The starting design is an antibody Fv that sits across a largely helical face of a STAS domain protein from Streptomyces. All structures and binding outcomes described here are computer predictions rather than measurements.

Target sequence: MNADRYDYLDLVTTVDGSGVARIRLGGELDWETADDLTAAARSCLTADPPPRRLRLDCAGLTLCDSLGLAALLMIHRKAGETGTPLHLDNRPPLLDRLLELTGTAYLFATAEEAGGRMAAAEQAAATRPAPPPPPSS

Starting design: VH: QVQLVQSGAEVKKPGASVKVSCKASGYTFTVFFMNWMRQAPGQGLEWMGWIYPMEGITKYADKFQGRVTFTLDTSISTAYMELSRLRSDDTAVYYCARLVVNRMALDYWGQGTLVTVSS VL: DVVMTQSPLSLPVTLGQPASISCRSSQSLFDPLLPTWLHWYLQKPGQSPQLLIYKVSNRYSGVPDRFSGSGSGTDFTLKISRVEAEDVGVYYCMQANELPLTFGQGTKLEIK

Modelled complex:
């Protein structure tokens, strides 16, 4: 079966009047589509003026493989480099479970979740060695 | 063609340490969890833990906590498992295997490394 | 830890006959919103394990269609419709719904 990349992941980008950039994800985030998401996020993060925050709306996300997870982690790093808060909104249960099992959920914690955990743990995580570089396309 | 190639067999005395390597090729090393299992002679498979190369995050099975360390050399796409304070019941074939997170399945395995611990 | 219990542990089979292997988990692997990550591996004599079936019933690439998996909750089954000589080895179920990852004890399939 030959699947078109446009059939697998639909990305809708908006920026509201308060400077919040939002990318709505619909479909599968995998080896075929991960670059589309990273490109869309990079475009948002490098806009002039840059957004106050970037929100990825994950409600329509139906699949996330290893390269999809890597894309989310790369976007998190890029957002951190530009000082732009990143949120993963409306995470489906599968994505939440994968983030929990892989130990990466803390990277996407909301302000409410972060306030519920001791800040020392988050500060210790910020001093960890840089992760290995992401895969090349 | 994904390949995981492990270092050769080792013979160790009790109390020593062993370090087994697992060199990956044919895929992007940092994106997939690397798992370690062992299999004592004539016995079943036992999961020892994993390392996520992208983040350096490790999980060790409780049985091995305090004796096992997973490390990486990402410049050569290689994972390492070091087991310390060896006992005779650590005699086993040690395997690395790649985990695919959307399936949570171990799809490619190394050839195995026999570690023999004897006086 | 989730304990995986296989039965039988030894399975002699006549060539061309069906075979069935049971795997039971100590707790349900069912979740209404998540997959059941129950997998089957085959370790042929002198080889490392190879993935056979993932997520209960999905055949891995290159696995013949005589292999099928089924089950839910705590009870899972691997079936071989017609055993061939190359099917000899030890079959393991494994669950990945909880850490640690846990394997069944193994079922040794051999030709009578």
């Amino acid at each position: 079966m030959n699947a078109d990349r446009y059939d697998y992941l639909d990305l809708v980008t908006t920026v509201d009047g308060s400077g919040v950039a939002r990318i709505r994800l619909g479909g599968e985030l995998d080896w075929e589509t991960a670059d589309d998401l990273t490109a869309a996020a990079r475009s948002c993060l490098t806009a002039d003026p840059p957004p106050r925050r970037l929100r990825l709306d994950c409600a329509g996300l139906t699949l996330c493989d290893s390269l999809g997870l890597a894309a989310l982690l790369m976007i998190h790093r890029k957002a951190g480099e530009t000082g732009t808060p990143l949120h993963l909104d409306n995470r489906p249960p599968l994505l939440d479970r994968l983030l929990e099992l892989t130990g990466t959920a803390y990277l996407f914690a909301t302000a409410e979740e972060a306030g519920g955990r001791m800040a020392a743990a988050e500060q210790a995580a910020a001093t960890r060695p840089a992760p290995p570089p992401p895969p090349s396309s | 063609q994904v390949q995981l190639v492990q270092s050769g067999a080792e013979v160790k005395k009790p109390g020593a340490s062993v370090k087994v390597s697992c060199k990956a090729s044919g895929y992007t090393f940092t994106v997939f969890f690397m798992n370690w299992m062992r299999q004592a002679p004539g016995q079943g498979l036992e999961w020892m833990g994993w390392i996520y190369p992208m983040e350096g995050i490790t999980k060790y099975a409780d049985k091995f906590q305090g004796r096992v360390t997973f490390t990486l050399d990402t410049s050569i796409s290689t994972a390492y498992m070091e087991l310390s304070r060896l006992r005779s019941d650590d005699t086993a074939v040690y395997y690395c295997a790649r985990l695919v997170v959307n399936r949570m399945a171990l799809d490619y395995w190394g050839q195995g490394t026999l570690v023999t611990v004897s006086s | 830890d989730v304990v995986m219990t296989q039965s039988p542990l030894s399975l002699p089979v006549t060539l061309g006959q069906p075979a069935s292997i049971s795997c039971r988990s100590s707790q349900s692997l069912f979740d209404p919103l998540l997959p059941t990550w129950l997998h089957w591996y085959l370790q042929k004599p002198g080889q490392s394990p190879q993935l056979l079936i993932y997520k209960v019933s999905n055949r891995y690439s290159g696995v013949p269609d005589r292999f099928s998996g089924s089950g839910s909750g705590t009870d899972f089954t691997l079936k071989i419709s017609r055993v061939e000589a190359e099917d000899v080895g030890v079959y393991y179920c494994m669950q990945a719904n909880e850490l640690p990852l846990t394997f069944g004890q193994g079922t040794k399939l051999e030709i009578k």

Residues are numbered sequentially along each chain. Heavy-chain CDR-H1 and CDR-H2 cover the target's Ser66 to Arg77 and Leu101 to Thr104 stretches, while CDR-H3 reaches target Asp65, Ser66, Leu98 and Leu101. The light chain lies along the target helix bearing Pro93, Leu94 and Arg97. Salt bridges join heavy-chain Glu55 to target Arg77 and light-chain Glu98 to target Arg97. Each round alters the best design so far, called the parent sequence.

## Round 1

According to the structural model, heavy-chain V101N greatly decreases binding. In CDR-H3, Val101 rests against target Asp65 and Ser66 and makes a backbone hydrogen bond to Ser66. The variant cannot be placed reliably, perhaps because a polar amide suits this close fit poorly.

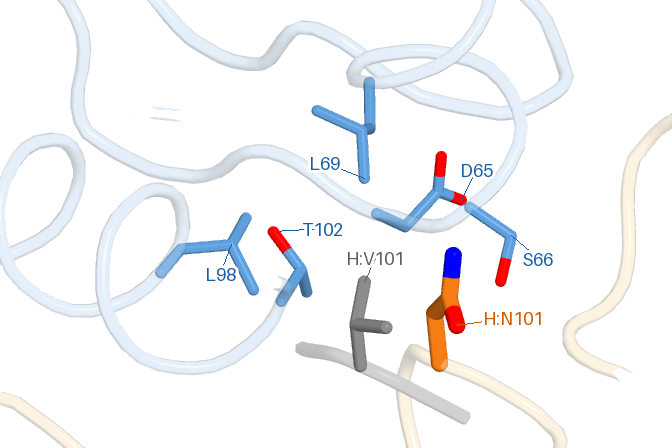
Heavy-chain V101N beside target Asp65 and Ser66, with the old side chain gray, the new one orange and target residues blue. The close-ups each come from a single predicted structure, whose polar contacts are dashed; the text follows the consensus of the predictions, so the two can differ.

## Round 2

Relative to the parent sequence, heavy-chain N102D with light-chain W37Y/N97D gives a better predicted binder. Heavy-chain Asp102 keeps the contact with target Asp65 and adds Leu63. Light-chain Tyr37, a framework residue, gives up tryptophan's contacts with target Leu94, Arg97, Leu98 and Leu101. Light-chain Asp97 retains the backbone hydrogen bond to target Arg97, whose charge it may complement, although light-chain Glu98 loses its salt bridge. No single change can be credited, and all three carry forward.

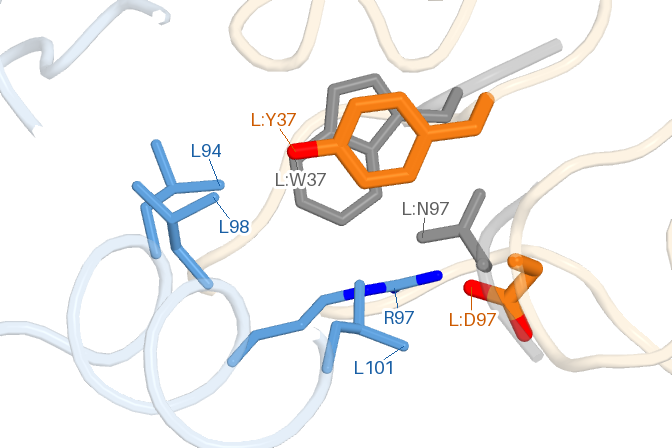
Light-chain W37Y/N97D with target Leu94, Arg97, Leu98 and Leu101.

## Round 3

For heavy-chain Y52T/M104L with light-chain E98D, the computed effect on binding is a large decrease. In the parent sequence, heavy-chain Tyr52 meets target Leu69 and Leu73, heavy-chain Met104 meets target Leu101, and light-chain Glu98 only grazes target Arg97. Lost hydrophobic packing is plausible, but the variant has no dependable structure and the changes cannot be separated.

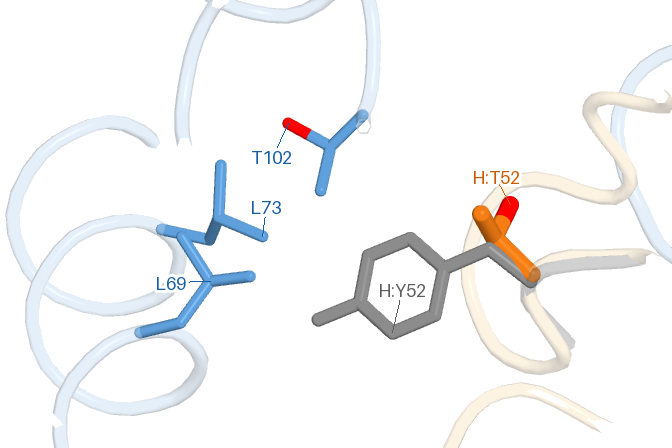
Heavy-chain Y52T, overlaid on the parent pose, near target Leu69, Leu73 and Thr102.

## Round 4

The model predicts that heavy-chain F33D sharply weakens binding. Phe33 of CDR-H1 lies against target Thr102, and with aspartate no convincing complex forms. The change probably removes useful ring surface while placing a charge where it is costly to bury.

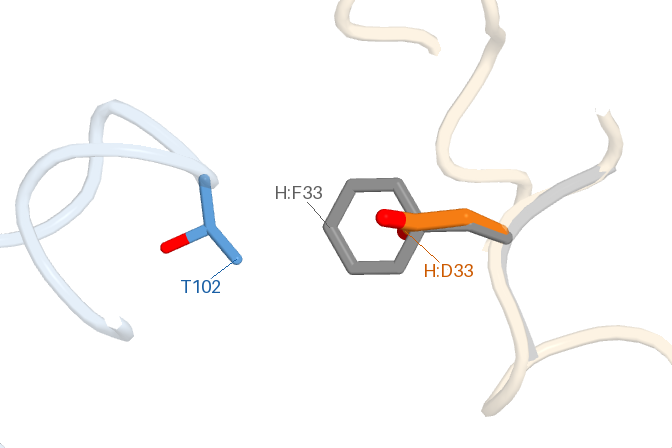
Heavy-chain F33D, overlaid on the parent pose, beside target Thr102.

## Round 5

Compared with the parent sequence, heavy-chain V101H makes a far poorer predicted binder. Valine now touches target Leu98 as well as Asp65 and Ser66. Histidine leaves the placement uncertain, and its larger, polar ring may not fit among them.

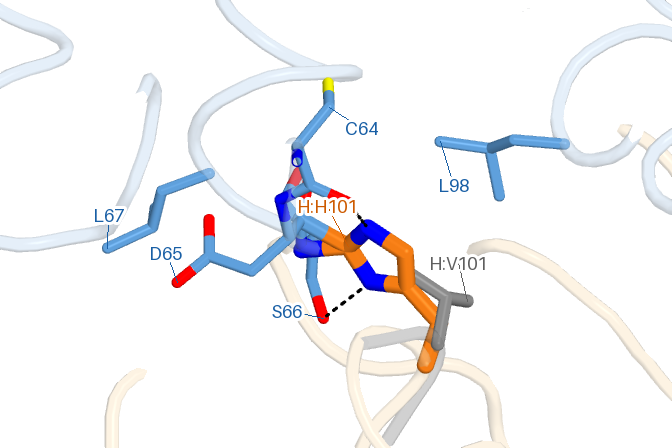
Heavy-chain V101H among target Asp65, Ser66 and Leu98.

## Round 6

For heavy-chain V101S, the prediction is a steep fall in binding. No well-defined arrangement replaces valine's contacts with target Asp65, Ser66 and Leu98. Because serine is small, crowding alone cannot explain this position, and valine's nonpolar shape probably matters.

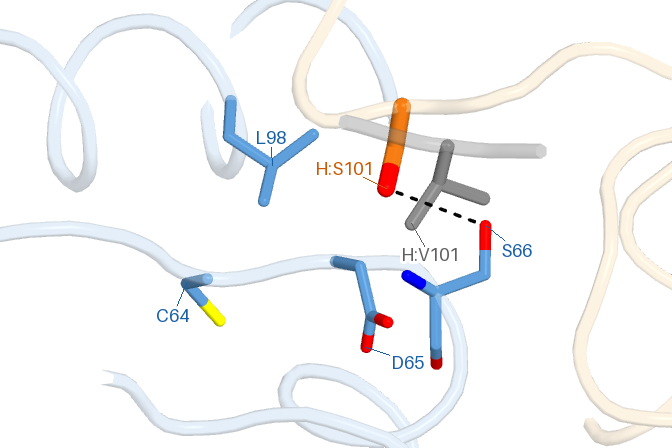
Heavy-chain V101S with target Cys64, Asp65, Ser66 and Leu98.

## Round 7

In the model, heavy-chain M54Y/E55V/D102N decreases binding. The Fv shifts, and Tyr54 keeps target Leu73 but trades Ala70 for the C-terminal Pro132, Pro134 and Pro135. Val55 touches target Thr104 but cannot form the salt bridge to Arg77, while Asn102 keeps target Asp65 and loses Leu63. New CDR-H1 contacts apparently do not compensate. The missing charge pair is one possible cause.

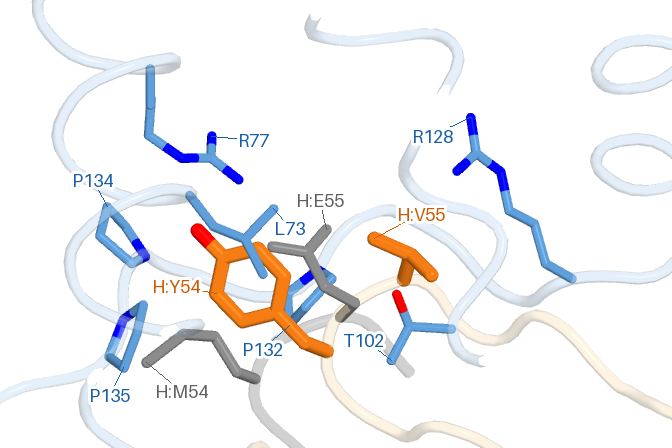
Heavy-chain M54Y/E55V with target Leu73, Arg77, Pro132, Pro134 and Pro135.

## Round 8

Against the parent sequence, heavy-chain P53L yields a poorer predicted binder. Neither residue makes lasting contact with the target, yet the pose moves. Despite some new contacts, heavy-chain Tyr52, Met54 and Val101 lose target Leu69, Ala70 and Asp65, respectively. Proline's rigidity may help hold CDR-H2 in shape.

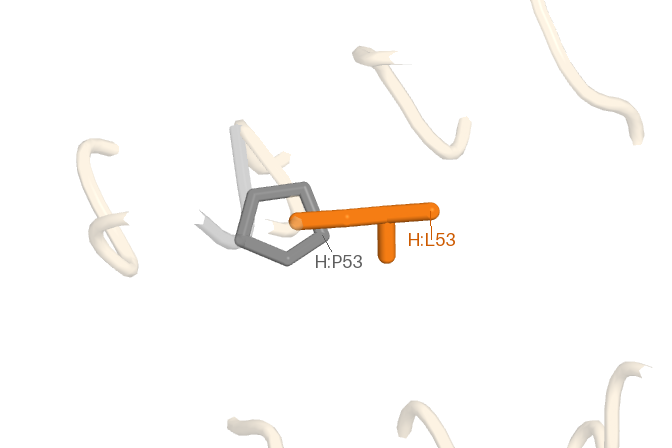
Heavy-chain P53L, with the parent overlaid on the new pose and no target residue near enough to draw.

## Round 9

For light-chain L99I, the computed effect is an increase in binding. Leucine in CDR-L3 rests on target Leu101, whereas isoleucine only brushes it. Meanwhile heavy-chain Trp50 gains target Thr102 and heavy-chain Ile57 gains target Tyr106, so the benefit may be indirect. The change joins the parent sequence.

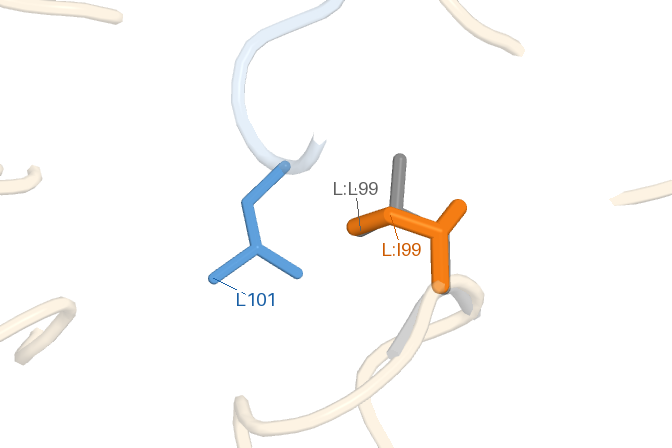
Light-chain L99I beside target Leu101, with the parent overlaid on the new pose.

## Round 10

According to the model, heavy-chain Y52L increases binding. Tyrosine contacts target Leu69, Leu73 and Thr104, while leucine scarcely reaches Leu73. Light-chain Pro35 gains target Leu94, but several other heavy-chain contacts disappear, so the contacts do not explain the improvement. Leu52 is carried forward.

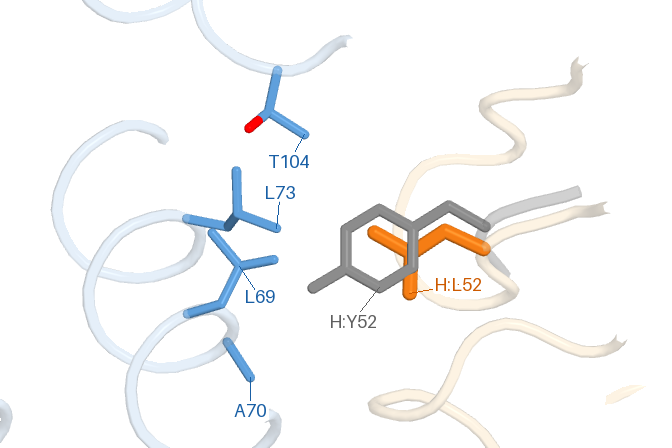
Heavy-chain Y52L with target Leu69, Ala70, Leu73 and Thr104.

## Round 11

Relative to the parent sequence, heavy-chain L52V makes a much poorer predicted binder. Leucine's marginal contact with target Leu73 hardly accounts for this, and the variant has no reliable pose. Valine is short and beta-branched, like the threonine of round 3, and may support the loop less well.

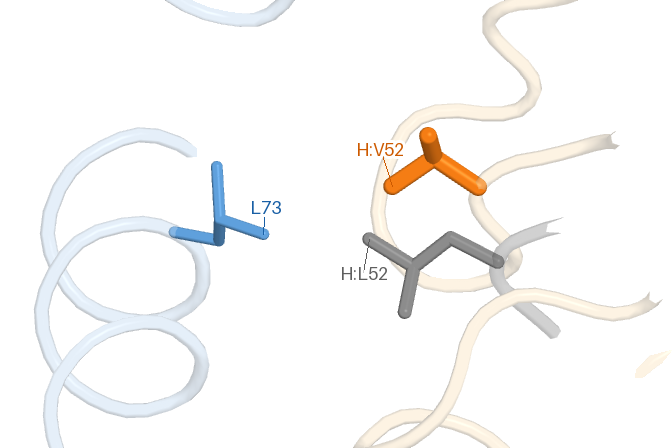
Heavy-chain L52V beside target Leu73.

## Round 12

For heavy-chain F33N/M54Y with light-chain L33W, predicted binding drops steeply. Beforehand, heavy-chain Phe33 meets target Thr102, and light-chain Leu33 meets target Pro93. Heavy-chain Met54 lies on target Ala70 and Leu73, with a backbone hydrogen bond to Arg77. The new contacts cannot be assigned. Losing the phenylalanine echoes round 4, though either bulky replacement could contribute.

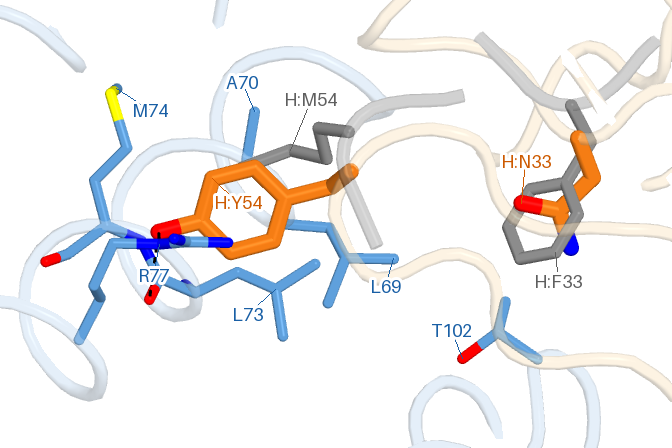
Heavy-chain F33N/M54Y with target Ala70, Leu73, Arg77 and Thr102.

## Round 13

The model indicates that heavy-chain F33L/D102Y with light-chain Y37V greatly reduces binding. In the parent sequence, the two heavy-chain residues contact target Thr102 and Asp65, and light-chain Tyr37 now lies against target Arg97 and Leu101. The variant finds no trustworthy pose. Keeping heavy-chain position 33 hydrophobic is evidently not enough in this combination.

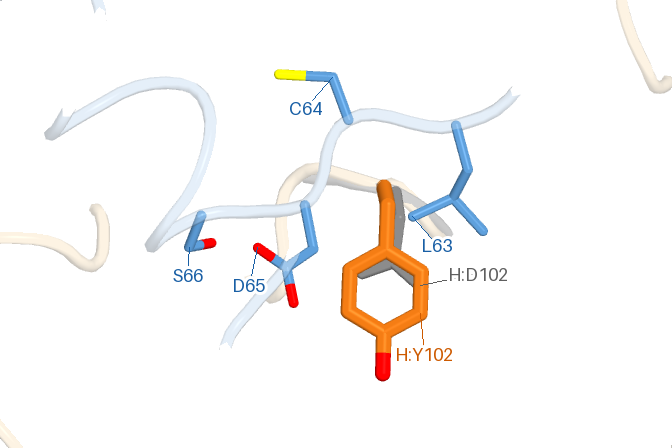
Heavy-chain D102Y, overlaid on the parent pose, near target Leu63 to Ser66.

## Round 14

Compared with the parent sequence, heavy-chain E55Y gives a weaker predicted binder. Tyrosine touches target Leu73, Arg77 and Leu107 and forms hydrogen bonds to His76 and the Leu73 backbone, but glutamate's salt bridge to Arg77 is gone. Charge pairing seems to be worth more here than added contact, consistent with round 7.

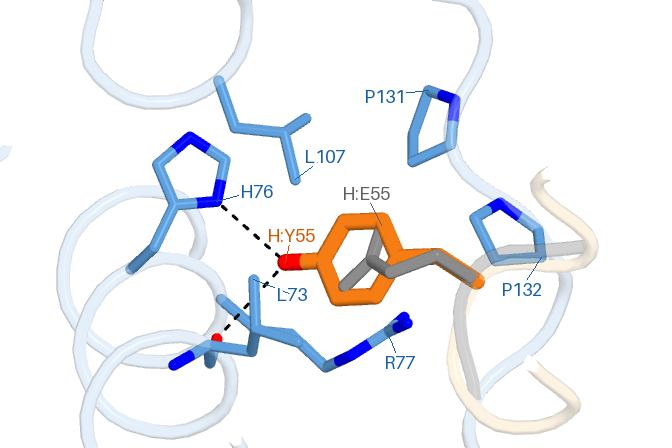
Heavy-chain E55Y near target Leu73, His76, Arg77 and Leu107, with the parent overlaid on the new pose.

## Round 15

For heavy-chain F33A/V101A/D102M, the computed result is a large loss of binding. The alanines trim side chains that meet target Thr102, Asp65, Ser66 and Leu98, and methionine replaces another partner of Asp65. No clear complex emerges. Lost packing is a reasonable explanation, though its source is not isolated.

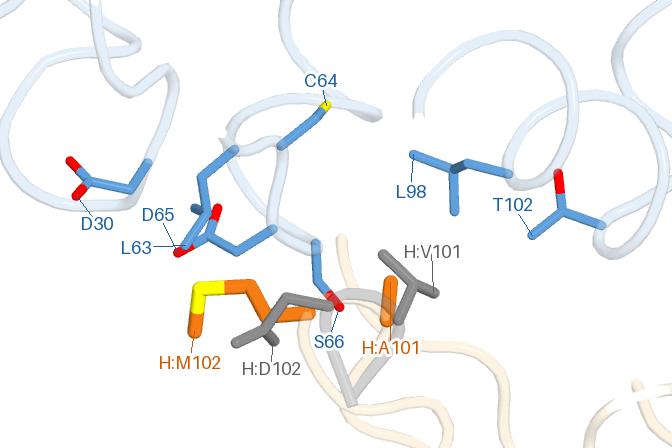
Heavy-chain V101A/D102M, overlaid on the parent pose, near target Asp65, Ser66 and Leu98.

## Round 16

In the structural model, heavy-chain V101Y strongly decreases binding. Valine sits against target Asp65, Ser66 and Leu98, with its backbone bonded to Ser66. Tyrosine gives no settled pose and is probably too large for that space.

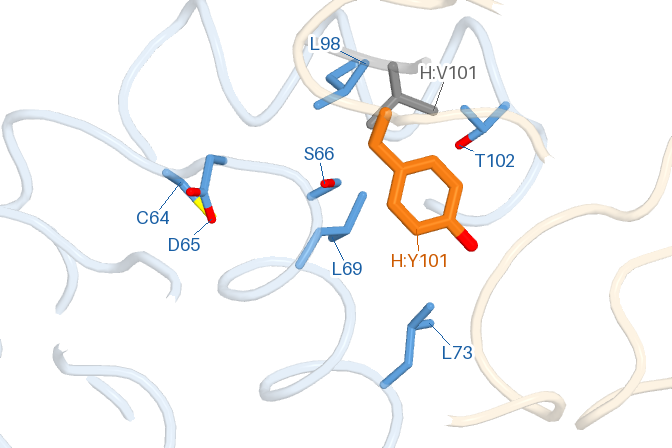
Heavy-chain V101Y among target Asp65, Ser66, Leu69 and Leu98.

## The resulting interface

The best design is the parent sequence from round 10, carrying heavy-chain Y52L/N102D and light-chain W37Y/N97D/L99I. It is predicted to bind far better than the starting design.

Final design: VH: QVQLVQSGAEVKKPGASVKVSCKASGYTFTVFFMNWMRQAPGQGLEWMGWILPMEGITKYADKFQGRVTFTLDTSISTAYMELSRLRSDDTAVYYCARLVVDRMALDYWGQGTLVTVSS VL: DVVMTQSPLSLPVTLGQPASISCRSSQSLFDPLLPTYLHWYLQKPGQSPQLLIYKVSNRYSGVPDRFSGSGSGTDFTLKISRVEAEDVGVYYCMQADEIPLTFGQGTKLEIK

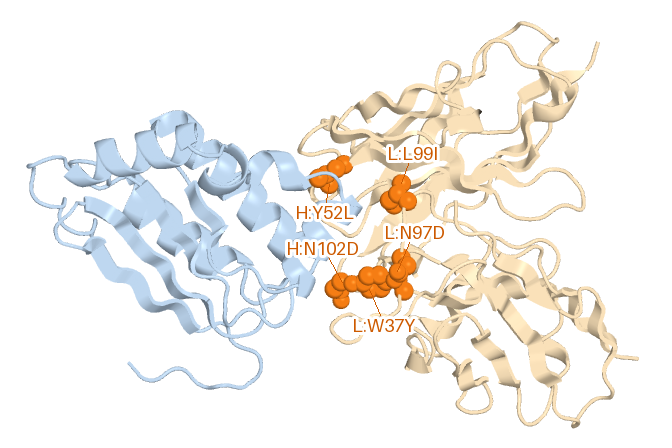
The final complex, with the target pale blue, the binder pale orange and side chains that differ from the start as orange spheres.

On the heavy chain, the predictions favor compact, nonpolar Val101 against target Asp65, Ser66 and Leu98, aromatic Phe33 against target Thr102, and acidic Glu55 opposite target Arg77. They also favor heavy-chain Leu52 and Pro53 and light-chain Ile99, despite little direct contact.

Other positions are supported only by contacts and combined changes. Heavy-chain Met54 covers target Ala70 and Leu73, heavy-chain Trp50 and Met104 cover target Leu101, and heavy-chain Asp102 adjoins target Asp65. Light-chain Leu33, Leu34, Pro35 and Tyr37 line the target helix from Pro93 to Leu101, where light-chain Asp97 forms a salt bridge with target Arg97.

The heavy-chain changes that the predictions argue against are polar or bulky residues at 101, loss of the ring at 33, short beta-branched residues at 52, leucine in place of Pro53, and an uncharged residue at 55, even one that touches more of the target.